The target was the CRISPR type III-B/RAMP module-associated protein Cmr5 from Campylobacterales.

Target sequence: MSKARIEKYIPEAIKVLNASFSDGIIPKAYNGYISSFGASIVQSGLKPTLALFENKNAQTKEDKSYLSKLILKILPNTQGESLLYYVLENQAKEELLKEEIIDIAIALKLSIRTFKLKD

Starting nanobody, numbered sequentially along the chain: EVQLVESGGGVVQPGGSLRLSCAASGFDFSDSTLYWYRQAAGIERELIASIWISGYKKYVDSVKGRFTISRDNSENTMYLQMNSLRAEDTGLYYCAADQITEEIFNDDEYWGQGTLVTVSS

A model of the two together, with the target as the first chain:
């Protein structure tokens, strides 16, 4: 984990959050989803966490797969709609991606604190 | 034990200035993002300023150009310089901190007890 890298992501995280949520107000559930996502990667690994969060059959208050889309938008030089598929297509660098995605999740957690949250 | 202790609040006329301090202990201050919040009577706390480990600062629009956040890592102290104060700035002012580690996923937050700022004639 690099604190300098985490802070480098913060401007892009704020930009993506502003662009992705109208009026700059974020559903409160995403604050918890970021925490669950980060903790799950640390404890259970990157691919199992992405599979869980991109599960289409989940019955949750907000769409967890939208969080992985936000992360994909922050990750430099990426395209597509699925972070899971991006990782599957780039398995040779999976450990570097895991570290980078954890750092982006930390940056998102710090950034979301600067936004208004709604129930 | 984590402690954040605000000071410098008081009564001031409109257009006046105050400087708030937040003395911190019990955590890694230099590796933390730091915040000032305020709370007027009957409403929720509002984030008004933040300062990051790189020195990056962010303000809500209502205080831009009037308030300045700063930090002194050698003294474990954060400051809020408040100029051109207005009646709507009246409230309790809190400092808060987040550590930049994976422990942020545990949702632990560090808060002070608040210092009262009253802007009145």
């Amino acid at each position: 984990m690099s604190k300098a890298r985490i802070e480098k992501y913060i401007p892009e995280a704020i930009k993506v959050l502003n662009a992705s949520f109208s009026d700059g107000i974020i559903p409160k559930a995403y604050n918890g989803y970021i925490s669950s996502f980060g903790a799950s990667i640390v404890q259970s690994g990157l691919k199992p966490t992405l599979a869980l969060f991109e599960n289409k059959n989940a019955q949750t208050k907000e769409d967890k797969s939208y969080l992985s889309k936000l992360i994909l938008k922050i990750l430099p030089n990426t395209q597509g709609e699925s972070l899971l598929y991006y990782v599957l297509e780039n398995q040779a660098k999976e450990e570097l991606l895991k570290e980078e995605i954890i750092d982006i999740a930390i940056a998102l957690k710090l950034s979301i604190r600067t936004f208004k949250l709604k129930d | 034990e984590v402690q954040l202790v605000e000071s410098g609040g008081g009564v001031v006329q409109p257009g006046g200035s105050l400087r708030l301090s937040c003395a911190a202990s019990g955590f890694d201050f230099s590796d933390s993002t730091l915040y000032w919040y305020r709370q007027a009577a009957g409403i929720e706390r509002e984030l008004i300023a933040s300062i990051w480990i790189s020195g990056y600062k962010k303000y809500v629009d209502s205080v831009k150009g009037r308030f300045t956040i700063s930090r002194d890592n050698s003294e474990n102290t954060m400051y809020l310089q408040m100029n051109s104060l207005r009646a709507e700035d009246t409230g309790l002012y809190y400092c808060a901190a987040d550590q930049i580690t994976e422990e942020i996923f545990n949702d632990d937050e560090y808060w002070g007890q608040g210092t009262l700022v009253t802007v009145s004639s």

All structures and binding outcomes described here were predicted rather than measured.

Predicted binding to the target was greatly reduced after D98L. In the parent, Asp98 of CDR3 lay against target Leu110 and formed a salt bridge with target Arg113. The mutant could not be placed reliably, but the result suggested that removing this charge without any compensation was costly.

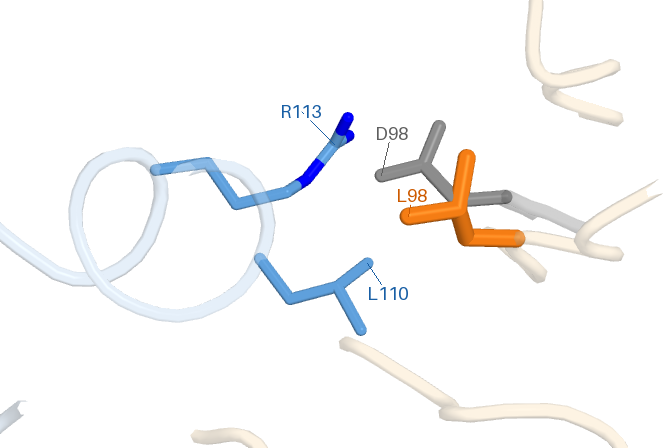
D98L beside target Leu110 and Arg113, with the old side chain in gray, the new one in orange and target residues in blue. Here and below, any dashes link polar atoms that lie close in one sampled model; the text goes by what most predictions agree on, which may be fewer bonds.

When I104G was made in CDR3, modelled binding went down. Ile104 had rested against target Ile106, Lys109 and Leu110, whereas glycine only grazed Ile106. CDR2 gained contacts with target Ile14 and Thr114, but these apparently did not offset the missing side chain and the separation of binder Tyr35 and Tyr37 from target Arg113.

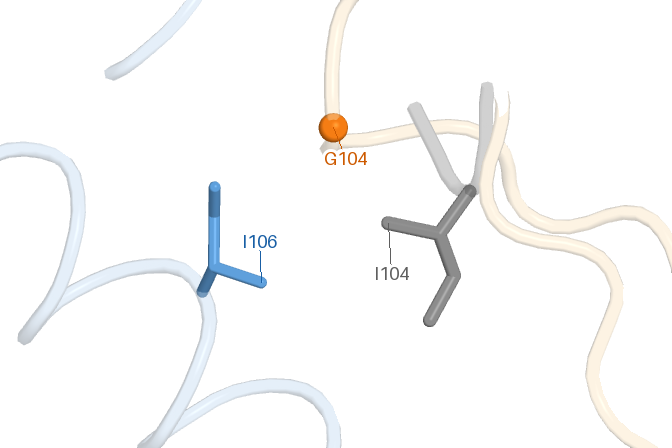
I104G near target Ile106, with the old binder laid onto the new pose.

The substitution I100E was predicted to be strongly unfavorable for binding. Ile100 of CDR3 had contacted target Ile6, Glu7 and Leu110. No dependable complex emerged for the mutant, plausibly because a carboxylate was ill suited to a site between hydrophobic side chains and another acid.

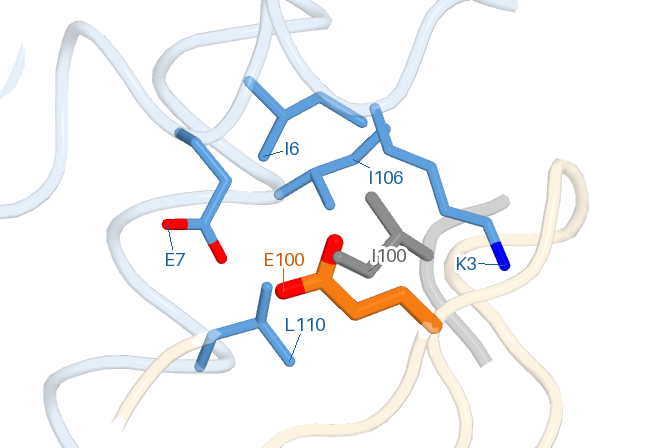
I100E among target Lys3, Ile6, Glu7, Ile106 and Leu110.

Compared with the parent, the F105N mutant showed a large loss of computed affinity. The CDR3 phenylalanine had covered target Ser35, Gly38, Ala105 and Ile106, a patch of mostly small residues that a flat ring can approach closely. The mutant's position was uncertain, but a short, polar asparagine probably could not cover that surface.

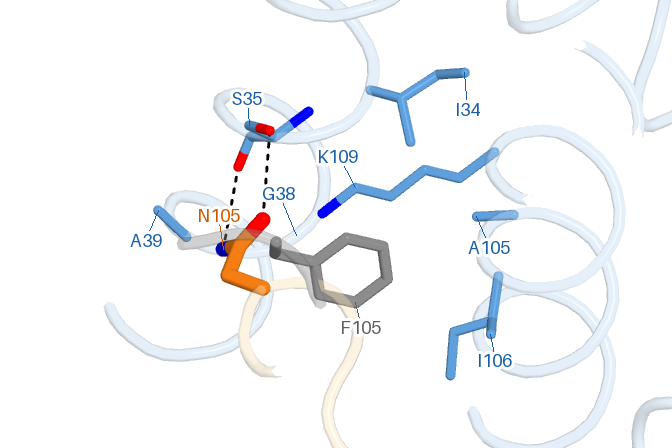
F105N with surrounding target residues, including Ser35, Gly38, Ala105 and Ile106.

Expected affinity after D31Y stood below that of the parent. Asp31 of CDR1 had formed a salt bridge with target Lys3. Tyrosine still touched that lysine and hydrogen-bonded to the backbone of target Met1 and Lys3, but this seemed a poor exchange for the charge pair. The hydrogen bond from binder Tyr37 to target Arg113 also disappeared.

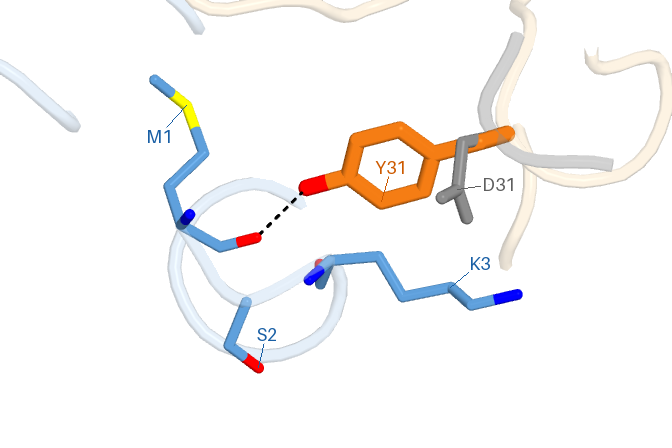
D31Y beside target Met1, Ser2 and Lys3.

Predicted binding after D31A, I53L, K58R and F105L together was sharply reduced. In the parent, Asp31 paired with target Lys3, CDR2 residues Ile53 and Lys58 met target Glu7 and skimmed target Ile14, respectively, and Phe105 covered the patch around target Gly38. Without a trustworthy model of the complex, the loss could not be assigned to any one substitution.

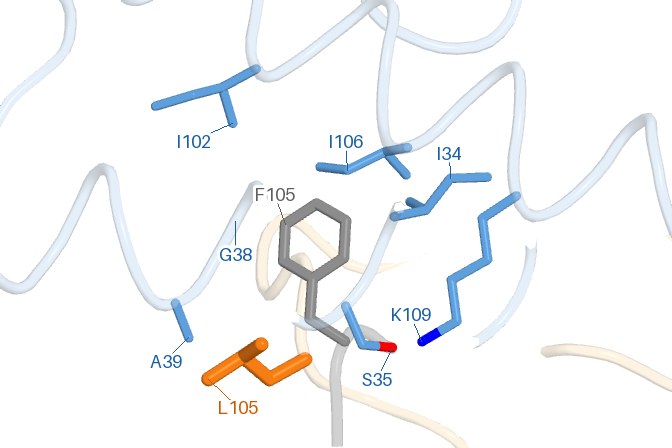
F105L with nearby target residues, including Ser35, Gly38 and Ile106.

With I100W in the binder, computed binding went down. Tryptophan retained contact with target Ile6 and Leu110 and reached Lys3 in place of Glu7. CDR2 gained contacts, but binder Asp98 and Ile104 lost their packing against target Arg113 and Lys109, respectively. The bulky ring may have shifted how the nanobody sat.

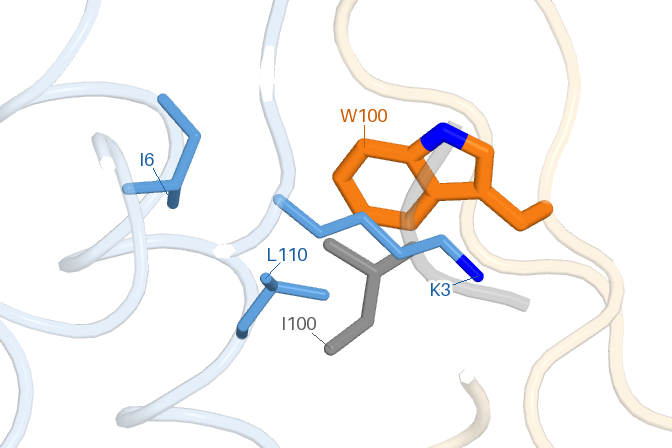
I100W beside target Lys3, Ile6 and Leu110, with the old binder laid onto the new pose.

The modelled effect of T33I on binding was highly unfavorable. Thr33 of CDR1 had made only glancing contact with target Leu110, and the mutant had no well-defined placement. The contacts did not explain so large a loss.

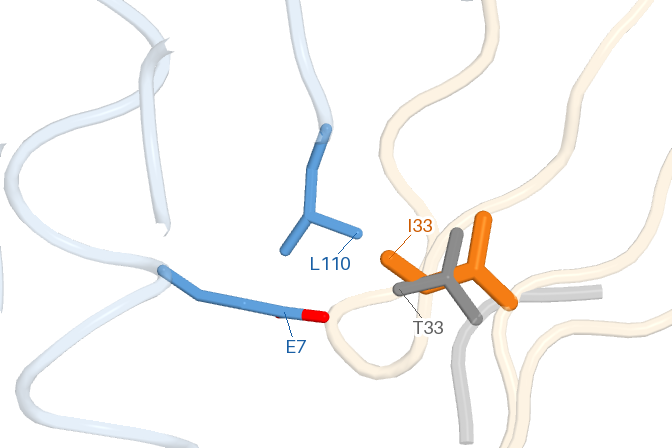
T33I near target Glu7 and Leu110.

Relative to the parent, still the starting design, the I53A mutant showed a gain in predicted affinity. Alanine gave up side-chain packing against target Glu7 but kept the backbone hydrogen bond to it, while binder Lys58 settled against target Thr114. The backbone thus appeared to matter more than bulk at this CDR2 position. This mutant became the parent.

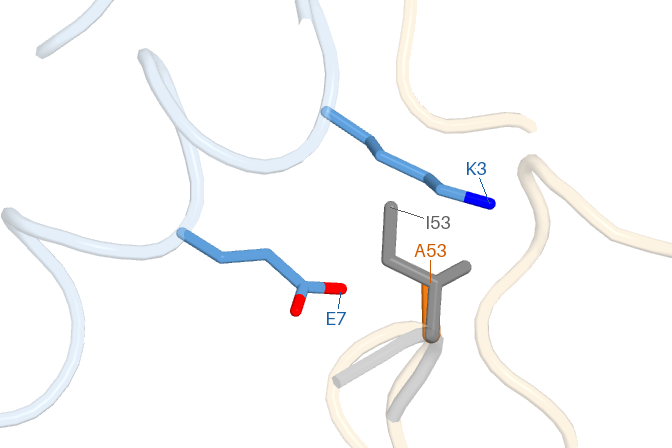
I53A beside target Lys3 and Glu7.

Computed affinity after W52F, K58R, I100L and I104G stood about level with that of the parent. In CDR2, Phe52 gained target Leu110 and Ser111, and Arg58 reached target Ile14 and Phe115. In CDR3, Leu100 kept only target Leu110, Gly104 made little contact, and Asp107 lost its bonds to target Ser35 and Lys109. Gains in one loop may have balanced losses in the other, and the parent was retained.

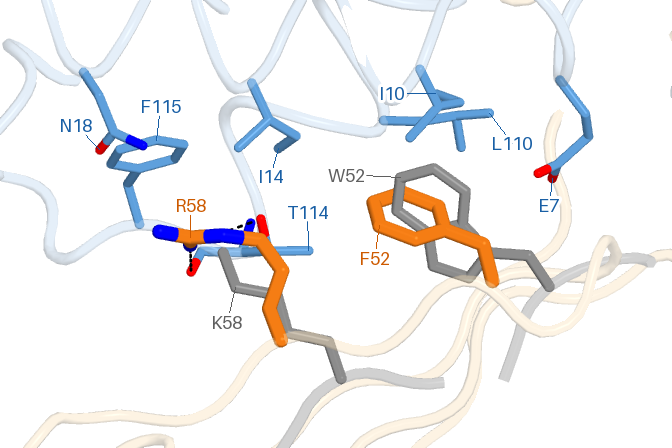
W52F and K58R with target residues including Ile10, Ile14, Leu110, Thr114 and Phe115.

Predicted binding improved after W52F, Y56F, D98L and D107E. Binder Phe52 lay against target Ile10, Leu110, Ser111 and Thr114, and Phe56 added target Pro11 to the existing Ile14 contact. Leu98 touched target Leu110 and Arg113 without the former salt bridge, while the longer Glu107 paired with both target Lys109 and Arg113. That replacement charge may explain why D98L was now tolerated, although the mutant isolated no single substitution. All four were carried forward.

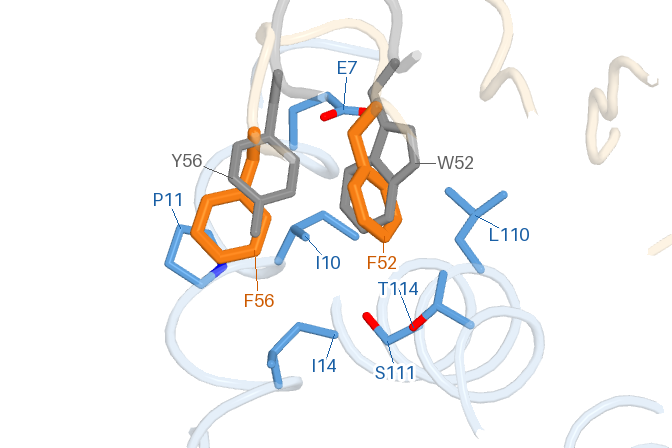
W52F and Y56F with target residues including Ile10, Pro11, Ile14, Leu110 and Thr114.

When A53S, F56Y, K58R and E107D were made in this new parent, expected binding fell steeply. Ser53 hydrogen-bonded to target Glu7, but binder Ser54 lost its backbone bond to that residue. Binder Tyr56 and Arg58 kept much of the earlier packing, whereas Asp107 held target Arg113 but lost Lys109. The shorter acid and the disturbed CDR2 backbone bond were both plausible causes.

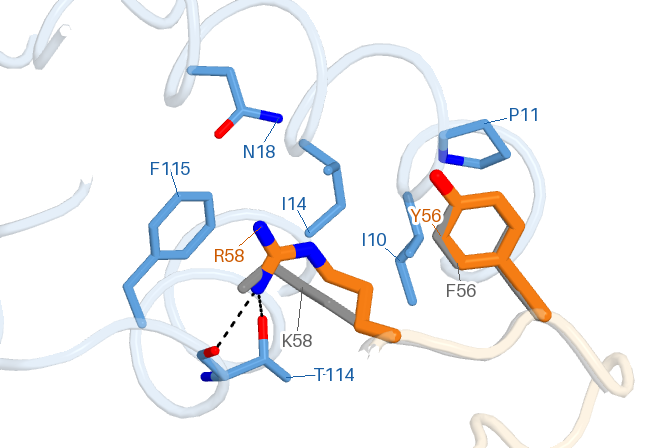
K58R and F56Y with target residues including Pro11, Ile14, Thr114 and Phe115.

F56I was predicted to be roughly neutral for binding. Phenylalanine had contacted target Pro11 and Ile14, and isoleucine contacted Ile10 and Pro11 instead. This hydrophobic patch seemed to accept either side chain, and the parent kept Phe56.

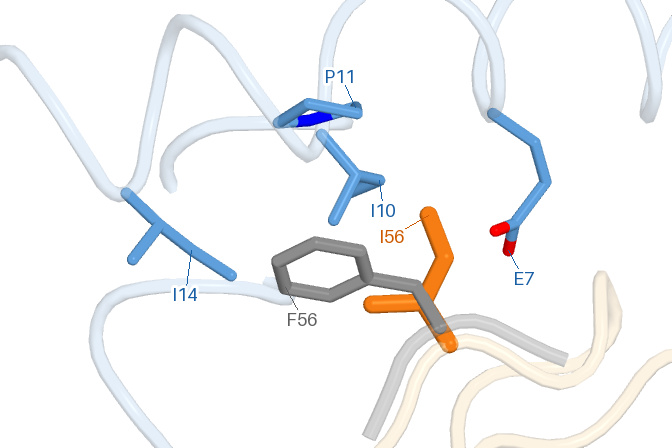
F56I beside target Glu7, Ile10, Pro11 and Ile14.

Against the parent, the D31I mutant showed essentially no change in modelled affinity and was not adopted. Both side chains leaned on target Lys3. Asp31 no longer formed a salt bridge in this parent, which may explain why its charge was now dispensable.

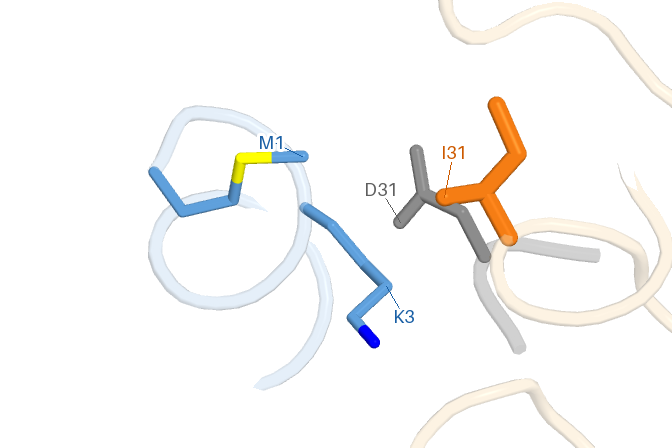
D31I beside target Met1 and Lys3.

Predicted affinity after the reversion F52W stood far below that of the parent. Tryptophan kept target Ile10 and Thr114 but exchanged Leu110 and Ser111 for Glu7, and binder Ile100 and Glu107 lost packing against target Lys109. This single substitution showed that phenylalanine was preferred in this background, probably because its smaller ring fitted more closely against the target helix.

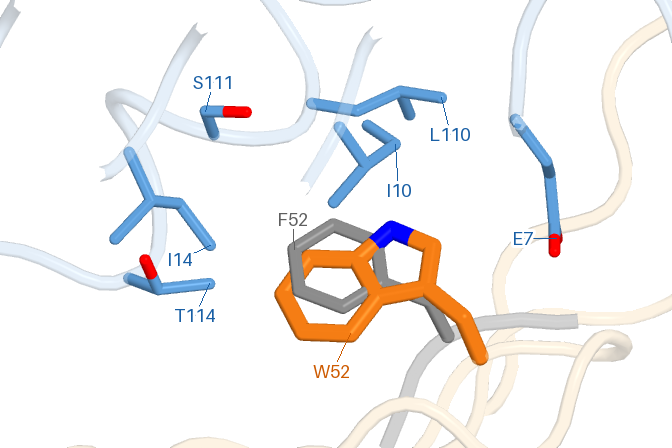
F52W with target residues including Glu7, Ile10, Leu110, Ser111 and Thr114.

Computed binding improved after Y35L. Tyr35 of CDR1 had pressed against target Arg113, whereas leucine only brushed Arg113 and Thr114. Binder Glu107 gained packing against that arginine, so removing the ring may have made room for the charge pair. The mutant became the parent.

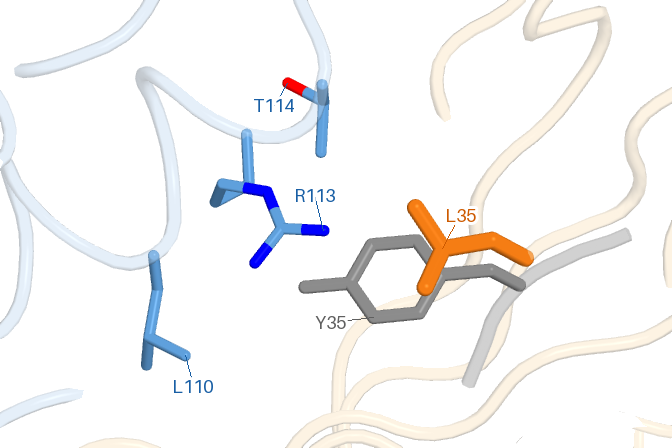
Y35L beside target Leu110, Arg113 and Thr114.

With L35D, F56I, I100F and F105G, predicted binding dropped greatly, and the parent was kept. Binder Asp35 formed a salt bridge with target Arg113, but Glu107 lost its own. Ile56 met target Ile10 and Pro11, and Phe100 preserved contacts with target Ile106, Lys109 and Leu110. Gly105 lost the packing against target Ser35 and Gly38 and the backbone hydrogen bond to Ser35. This echoed the earlier losses on replacing Phe105, although the four effects could not be separated.

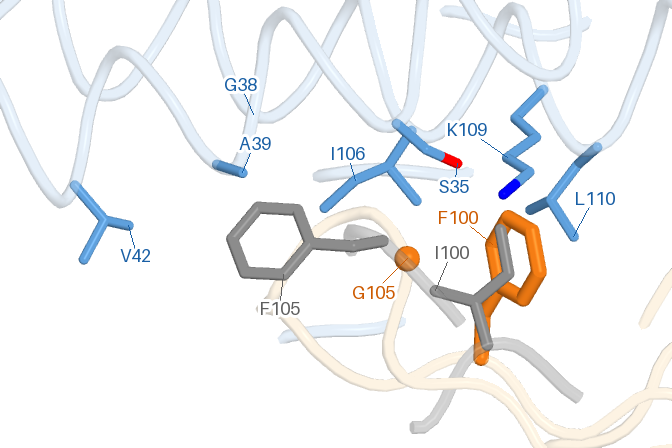
F105G and I100F with target residues including Ser35, Gly38, Ile106, Lys109 and Leu110.

The best design overall carried Y35L, W52F, I53A, Y56F, D98L and D107E. It was predicted to bind far better than the starting nanobody, through a confidently modelled interface.

Final sequence: EVQLVESGGGVVQPGGSLRLSCAASGFDFSDSTLLWYRQAAGIERELIASIFASGFKKYVDSVKGRFTISRDNSENTMYLQMNSLRAEDTGLYYCAALQITEEIFNEDEYWGQGTLVTVSS

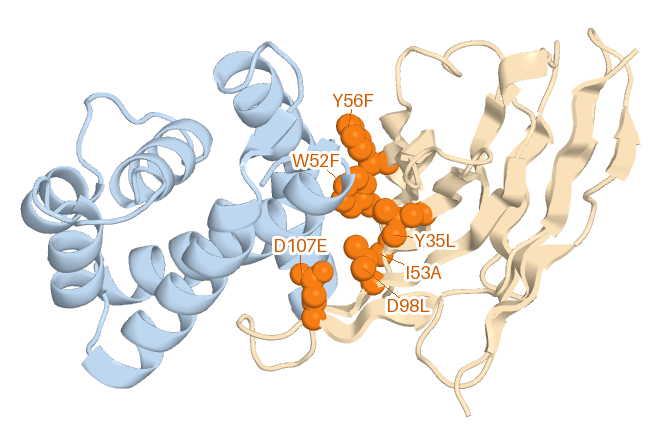
The whole final complex, with the target in pale blue, the binder in pale orange and side chains that differ from the start as orange spheres.

Taken together, the predictions favored a binder that covered the target's helical face with hydrophobic side chains of well-matched size. In CDR2, this meant phenylalanine at position 52 against target Ile10, Leu110, Ser111 and Thr114, and phenylalanine or isoleucine at 56 beside target Pro11. A small alanine suited position 53, while Ser54 hydrogen-bonded to target Glu7 and Lys58 to the backbone of target Thr114. In CDR3, the favored design placed Ile100 against target Ile106 and Leu110, Phe105 over target Ser35 and Gly38, and Glu107 between target Lys109 and Arg113. Binder Leu98 and Glu109 also engaged that arginine, and leucine was preferred to tyrosine at nearby position 35.

The predictions disfavored tryptophan at binder position 52 in the improved interface, glutamate or tryptophan at 100, isoleucine at 33 and loss of the ring at 105. In the starting design they also disfavored tyrosine at 31, glycine at 104 and removal of the acid at 98 on its own. Target Arg113 appeared to need an acidic partner, although that partner could come from more than one position.